Designing a nanobody against a YjgF family protein

The starting design is a 117-residue nanobody that sits across a helix and neighbouring loops of its target, a YjgF family translation initiation inhibitor from Bacillota. All structures and binding outcomes here are computed predictions, not measurements.

Target: MNIFLKIGDSVPRDDCISEIVQLGDFVYLSGQTGRGTTFHEQCVTACYRVIDVLKDLDLRIDHIVKFTVYLTDISLKDQFISVFKNFVEAPYPAMTIVEVSALENDAMIEIEGIGVNTLRHEKSMQSSNCSDCDDQPTH

Starting design: QWQLVESGGGLVQAGGSLRLSCTASGFTFRRANVGWYRQTAGNEREWVAFIFRSGGIVYADSVKGRFTISRDNAKNTVYLQMNSLKPEDTAVYYCAAEYNPRSPESWGQGTPVTVSS

The two are predicted to dock like this:
């Protein structure tokens, strides 16, 4: 057993899969499927599930460096992107979008990611900044 | 072992309003995502609305603008405010909760809603 793994509190009791794992600064997000009747609904719910699982480690979506997005229909890629842009801001993460023949639970979309927990460095930067340096970019 | 109890269903005239409640026990409610579903006789359950522990909310197109989902973590309760009700909204309404997509959903017993024309 690797005792250095951090995992989120949402781990299912009888499932051998963690929803999120951190080792050192590196973060690994299990795939999050969408829920809903339409592809748009599934895109939105999948993005919110990503946010939910990241919050188990006090992380934001911008801590994900690389996303991999699995679609059952690649022609819907631009619809996914139109939803995804509402959840992120520049600088944007790396991303791969691919078509697969099937996803678990009959989903139309699944989103996984790899991230870096930079919270300790962010806290250090905030402590060293003067008040003159508080002009953060707007969204 | 989650226990979910729906309440607030009943008979209402078209154009009226109802507020459903889903009260949970036996789990860490603030970490759960909760959805409302409805089912008419002879049909599969239809998803209505979903509220995430992060505060995100998604509605089915058929109820957008008429229904509002909200949660009160201090009371372990999720609400569904249903306005401008139509006869087509007649169904048994269920709440369901999950921690994540891989965990089993827990379901309530259902609360019947009848909308008369």
């Amino acid at each position: 057993m690797n005792i250095f793994l951090k995992i989120g509190d949402s781990v299912p009791r009888d499932d051998c899969i963690s929803e999120i794992v951190q080792l050192g600064d590196f973060v690994y997000l299990s795939g999050q499927t969408g829920r809903g009747t339409t592809f748009h609904e599934q895109c939105v719910t999948a993005c919110y599930r990503v946010i939910d699982v990241l919050k188990d480690l006090d992380l934001r979506i911008d801590h994900i460096v690389k996303f991999t997005v699995y679609l059952t229909d690649i022609s819907l890629k631009d619809q996914f992107i139109s939803v995804f842009k509402n959840f992120v801001e520049a600088p944007y993460p790396a991303m791969t979008i691919v078509e697969v023949s099937a996803l678990e639970n009959d989903a139309m979309i699944e989103i996984e990611g790899i991230g870096v927990n930079t919270l300790r460095h962010e806290k250090s930067m905030q402590s060293s900044n003067c008040s003159d340096c508080d002009d953060q970019p707007t969204h | 072992q989650w226990q979910l109890v729906e309440s607030g269903g009943g008979l209402v005239q078209a154009g009226g309003s109802l507020r459903l409640s889903c009260t949970a026990s036996g789990f860490t409610f603030r970490r759960a995502n909760v959805g409302w579903y409805r089912q008419t006789a002879g049909n599969e359950r239809e998803w209505v609305a979903f509220i995430f522990r992060s505060g995100g909310i998604v509605y089915a197109d058929s109820v957008k603008g008429r229904f509002t989902i909200s949660r009160d973590n201090a009371k372990n309760t999720v609400y569904l405010q249903m306005n401008s009700l139509k006869p087509e909204d007649t169904a048994v309404y269920y709440c369901a909760a999950e921690y994540n997509p891989r965990s089993p959903e827990s379901w309530g017993q259902g609360t019947p809603v009848t909308v008369s024309s």

Numbering runs sequentially along each chain, not by an antibody scheme. In the binding loop CDR2, Phe52, Arg53, Ser54 and Val58 line the target helix from Val44 to Asp56. In CDR3, Glu98 pairs with target Arg35 and Arg49, and Arg102 with target Glu19, Glu104 and Glu110. Each variant makes replacements in the running best binder, initially this one.

1. Q: Does the Ser54→Met, Val58→Gln, Pro101→Tyr variant hold the target more tightly? A: Seemingly not; its predicted grip loosens sharply. Originally, Ser54 hydrogen-bonds to target Asp52, while Val58 and Pro101 rest against the helix. Three larger side chains may crowd the interface, but no reliable pose emerges to show this.

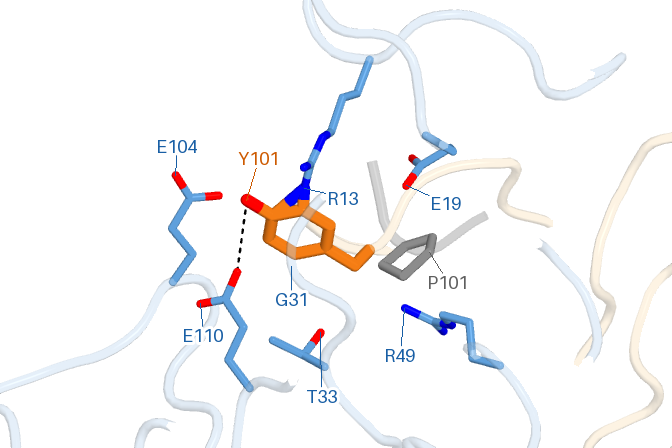
Pro101→Tyr, with the old side chain gray, the new one orange, and target residues including Glu19, Thr33 and Arg49 blue. In every panel, a dashed line is a polar contact in that particular model; the text follows the consensus of the predictions, so the two can differ.

2. Q: Imagine the running best with Phe52→Asn, Glu98→Val and Tyr99→Ser. How would its affinity compare? A: Predicted affinity is much lower. The binder cannot be placed reliably. Losing Phe52's aromatic packing on the helix or Glu98's two salt bridges could be responsible; Tyr99 only grazes target Ser10.

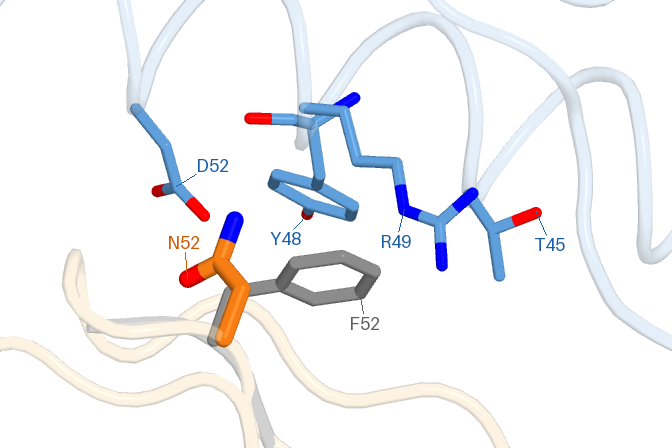
Phe52→Asn, overlaid on the earlier pose beside target Thr45, Tyr48, Arg49 and Asp52.

3. Q: Would Val58→Ala compromise the binder's hold? A: Unlikely; the modelled hold tightens greatly, and Ala58 is carried forward. Valine lies against target Val44, Thr45 and Tyr48, whereas alanine just brushes the first two. Framework Trp47 gains contact with target Thr45, although binder Phe50 leaves target Arg35. A smaller side chain may let the binder settle better against the helix.

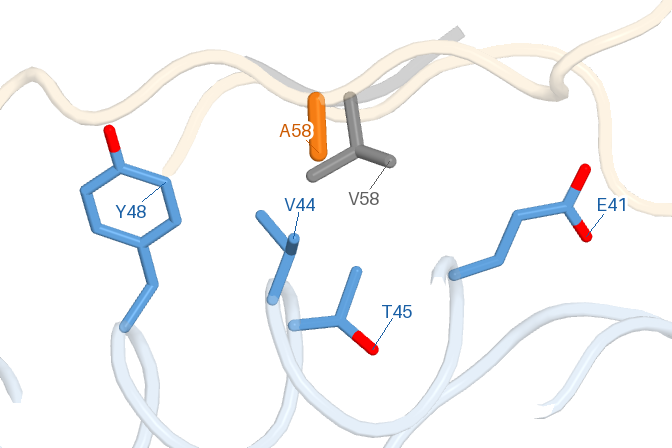
Val58→Ala beside target Glu41, Val44, Thr45 and Tyr48.

4. Q: Does the Asn33→Asp, Glu98→Asp, Tyr99→Ser variant grip more tightly? A: Seemingly not; its computed grip loosens. In CDR1, Asn33's hydrogen bond to target Asp52 gives way to a probably repulsive pair of acids. The shorter Asp98 reaches target Arg35 but not Arg49, and Ser99 loses tyrosine's packing on target Val11. Any of these could contribute.

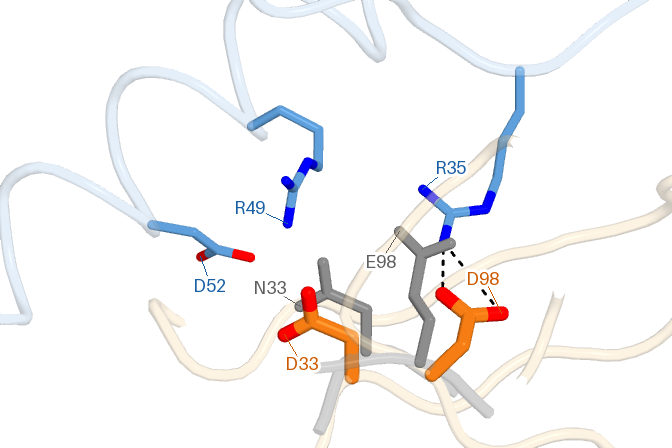
Glu98→Asp and Asn33→Asp with target Arg35, Arg49 and Asp52.

5. Q: Suppose only Ser54→Gly is made. How would affinity compare? A: Predicted affinity is roughly unchanged, and Ser54 stays. Glycine loses the side-chain contacts with target Asp52 but keeps the backbone hydrogen bond, suggesting that the serine hydroxyl adds little here.

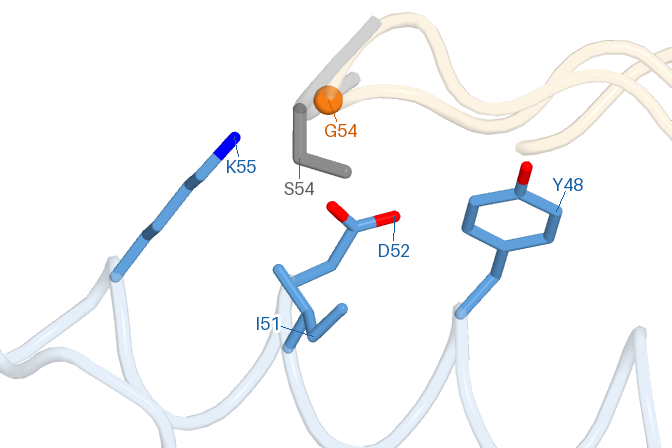
Ser54→Gly near target Tyr48, Asp52 and Lys55.

6. Q: Would Ile57→Val compromise the hold? A: Likely yes; predicted binding weakens. Either side chain at this CDR2 position only skims target Tyr48. Binder Glu105 loses its packing against target Arg35, but the local contacts do not explain the result.

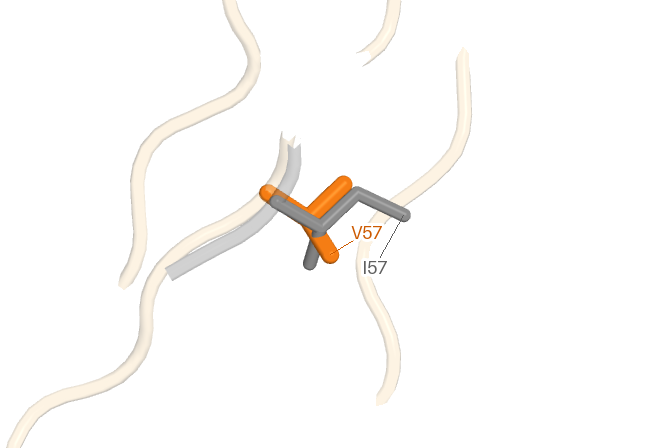
Ile57→Val, with no target residue close enough to draw.

7. Q: Does the Arg31→Asn, Arg53→His, Glu98→Gln variant hold on more tightly? A: Seemingly not; its expected grip is far looser. No dependable pose is found. Arg31 has no stable contact to lose, but Arg53 pairs with target Asp56, and Glu98 with target Arg35 and Arg49. Removing these complementary charges is a plausible cause.

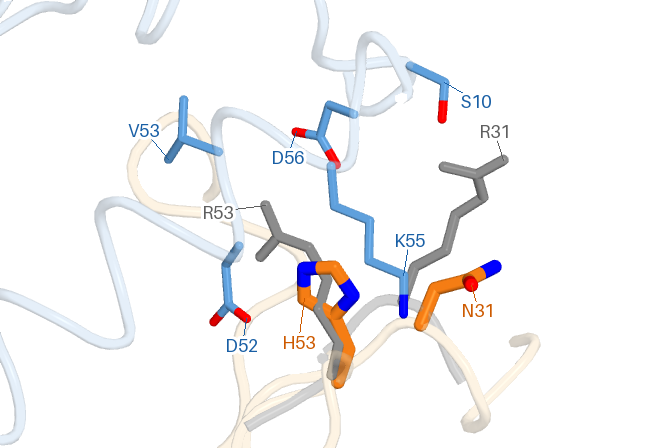
Arg53→His and Arg31→Asn, overlaid on the earlier pose near target Ser10, Asp52 and Asp56.

8. Q: Imagine a variant differing only by Pro101→Glu. How would its affinity compare? A: Predicted affinity is higher, and Glu101 joins the running best. Like proline, it touches target Arg49, but it also lies against target Gln32 and Thr33, hydrogen-bonding to the latter's backbone and side chain. These gains apparently outweigh its closeness to target Glu104 and Glu110, and the loss of binder Arg102's salt bridges to both.

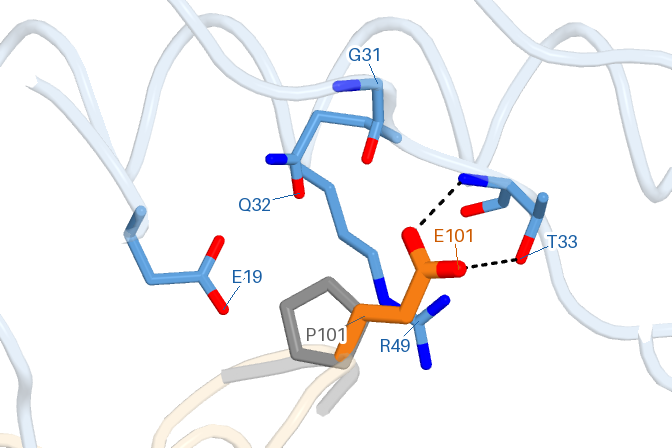
Pro101→Glu beside target Gln32, Thr33 and Arg49.

9. Q: Would Gly56→Thr compromise the hold? A: Likely yes; the modelled hold weakens severely. Glycine scarcely reaches target Tyr48, while threonine rests on it and hydrogen-bonds to target Lys55. However, binder Asn33 and Tyr37 lose hydrogen bonds, and binder Phe52 loses contact with target Thr45. Accommodating threonine may cost more than it gains in this setting.

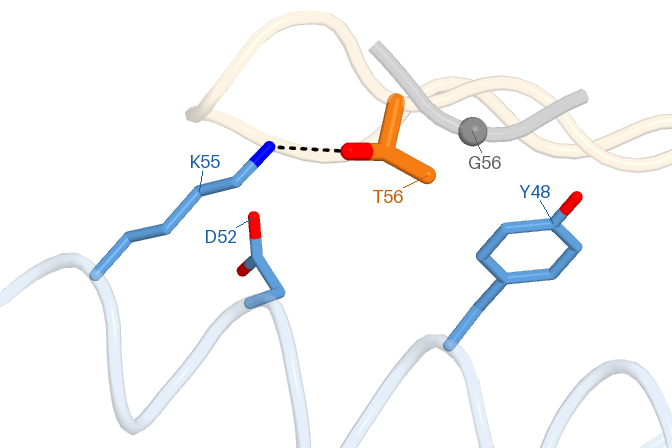
Gly56→Thr beside target Tyr48, Asp52 and Lys55.

10. Q: Does the Ser54→Asn, Gly56→Thr, Glu98→Asp variant grip more tightly? A: Seemingly yes; predicted binding improves, and all three are carried forward. The pose shifts. Asn54 adds a hydrogen bond to target Asp56, Thr56 bonds to target Asp52 and Lys55, and Asp98 keeps both arginine salt bridges. The framework gains contacts with target Thr37 and Glu41. Since Thr56 alone fares badly, the replacements probably depend on one another.

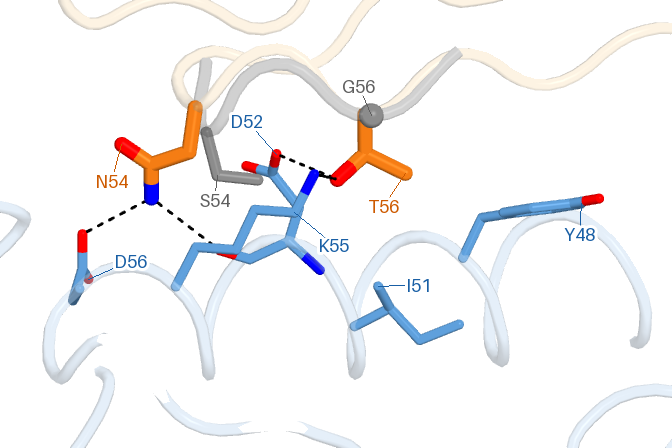
Ser54→Asn and Gly56→Thr near target Tyr48, Asp52, Lys55 and Asp56, with the old binder overlaid on the new pose.

11. Q: Picture the running best with Ala58→Tyr. How would its affinity compare? A: Computed affinity is much lower. Tyrosine keeps alanine's contact with target Tyr48 and adds target Val44, which binder Trp47 loses. Bulk here again seems to interfere with the framework's fit against the helix.

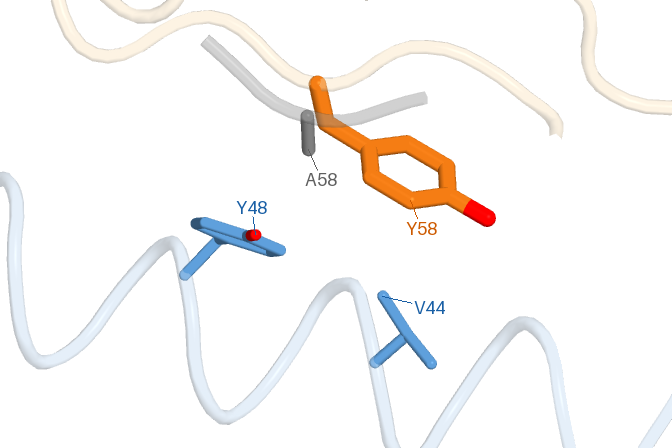
Ala58→Tyr beside target Val44 and Tyr48.

12. Q: Would Phe50→Asn, Arg53→Leu and Arg102→Glu compromise the hold? A: Likely yes; predicted binding falls steeply. The pose is uncertain, so causes are inferred. The variant removes a ring lying against target Arg35 and a salt bridge to target Asp56. It also puts an acid where Arg102 pairs with target Asp15 and Glu19, inviting repulsion.

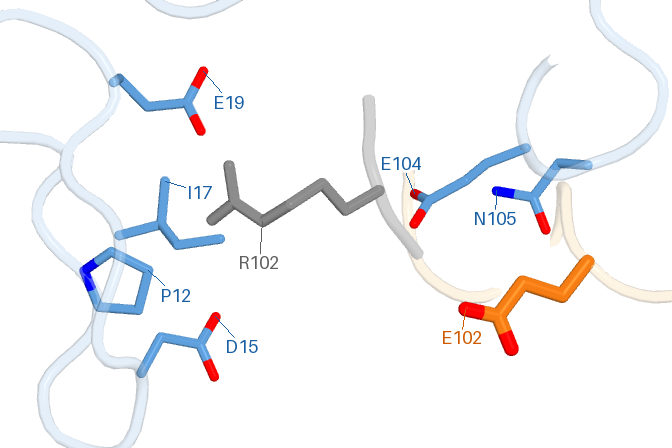
Arg102→Glu, overlaid on the earlier pose near target Asp15, Ile17 and Glu19.

13. Q: Does the Asn100→Arg, Ser103→Tyr, Glu105→Tyr variant hold on more tightly? A: Seemingly not; its modelled grip loosens greatly. Binder positions 100 and 103 both lose backbone hydrogen bonds to target Arg35, though Tyr105 still lies against it. Arg100 instead meets target Val11. The larger side chains may rearrange CDR3.

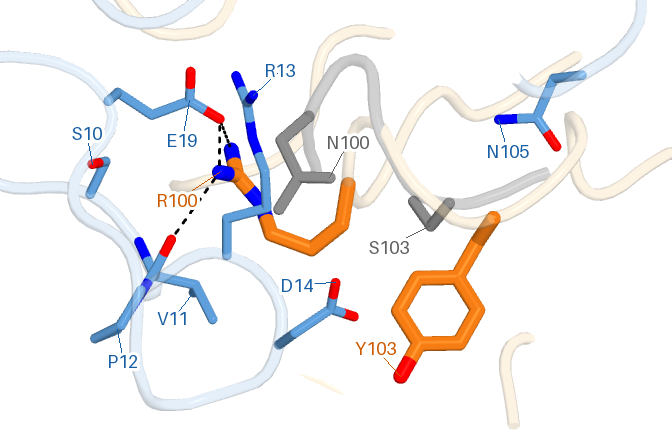
Asn100→Arg and Ser103→Tyr near target Val11, Arg13, Glu19 and Asn105.

14. Q: Suppose the only replacement is Thr56→Gln. How would affinity compare? A: Expected affinity is far lower. Glutamine touches more of the helix but loses threonine's side-chain hydrogen bonds to target Asp52 and Lys55. Framework contacts with target Thr37, Glu41 and Val44 also drop away. A short hydroxyl-bearing side chain seems better matched to this pose.

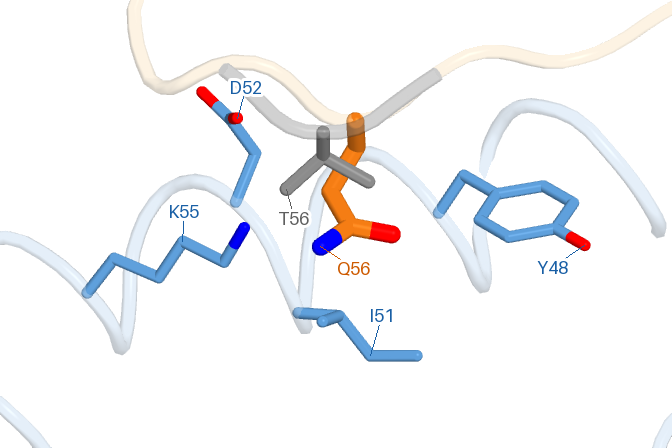
Thr56→Gln beside target Tyr48, Ile51, Asp52 and Lys55.

15. Q: Would Ala58→Val, Asp98→Glu and Glu101→Pro compromise the hold? A: Likely yes; the predicted hold is much weaker. With these starting residues restored, Glu98 pairs with target Arg35 but misses Arg49, and binder Asn54 loses hydrogen bonds to target Asp52. Val58 still meets target Tyr48, and Pro101 makes several contacts. The result agrees with variants 3 and 8 without isolating a cause.

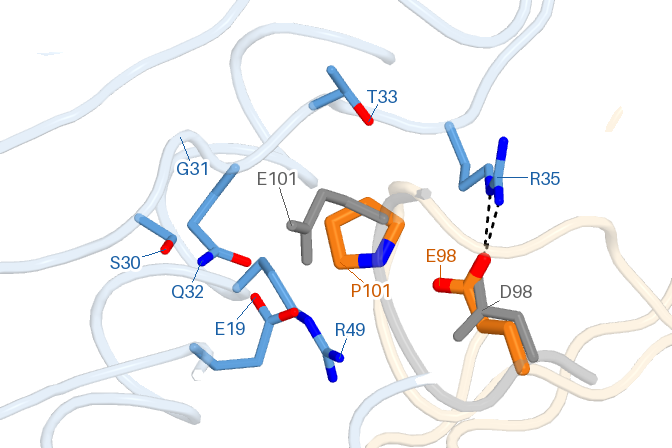
Glu101→Pro and Asp98→Glu near target Gln32, Thr33, Arg35 and Arg49.

16. Q: Does the Asp98→Arg variant grip more tightly? A: Seemingly not; its computed grip loosens. Salt bridges to target Arg35 and Arg49 give way to a positive charge beside Arg35. A new hydrogen bond to target Thr33 apparently cannot compensate.

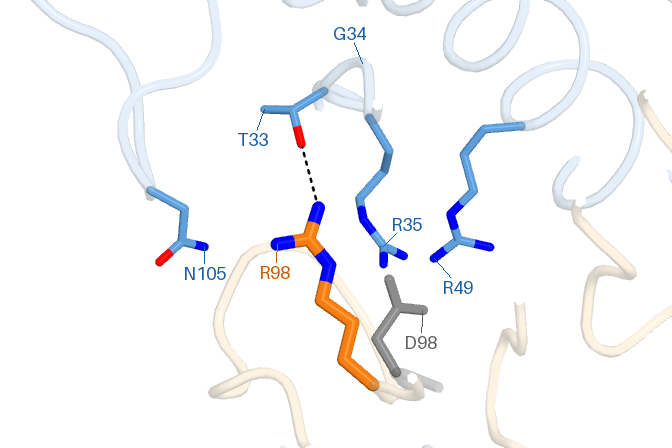
Asp98→Arg beside target Thr33, Arg35 and Arg49.

The overall best is variant 10, which carries Ser54→Asn, Gly56→Thr, Val58→Ala, Glu98→Asp and Pro101→Glu. It is predicted to bind far better than the start, with a confidently modelled interface.

Final design: QWQLVESGGGLVQAGGSLRLSCTASGFTFRRANVGWYRQTAGNEREWVAFIFRNGTIAYADSVKGRFTISRDNAKNTVYLQMNSLKPEDTAVYYCAADYNERSPESWGQGTPVTVSS

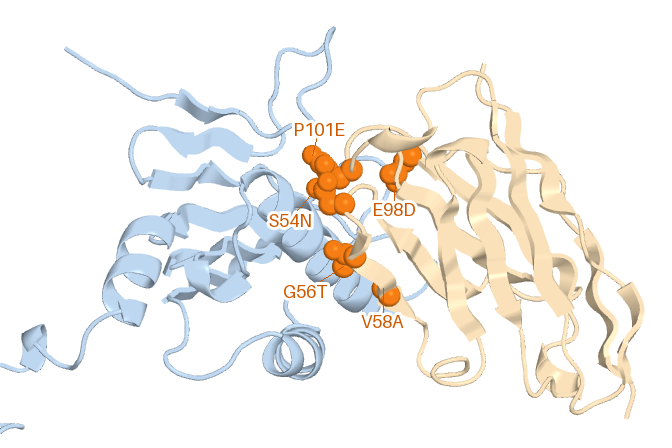
The final complex, with the target pale blue, the binder pale orange and the replaced side chains as orange spheres.

Along the target helix, the predictions favor a small residue at binder position 58, with aromatic Trp47 and Phe52 supplying much of the packing. They favor short hydrogen-bonding side chains, Asn54 and Thr56, facing target Asp52, Lys55 and Asp56, though this gain appears only when both arrive together with Asp98. Binder Ile57 is preferred to valine for unclear reasons.

The favored designs also match the target's polar groups: an acid at position 98 for target Arg35 and Arg49, Glu101 against target Gln32 and Thr33, Arg53 for target Asp56, and Arg102 for target Asp15 and Glu19. Support for the two binder arginines and Phe52 comes only from contacts and combined replacements. The predictions argue against bulk at position 58, glutamine at 56, positive charge at 98, and CDR3 replacements that give up backbone hydrogen bonds to target Arg35.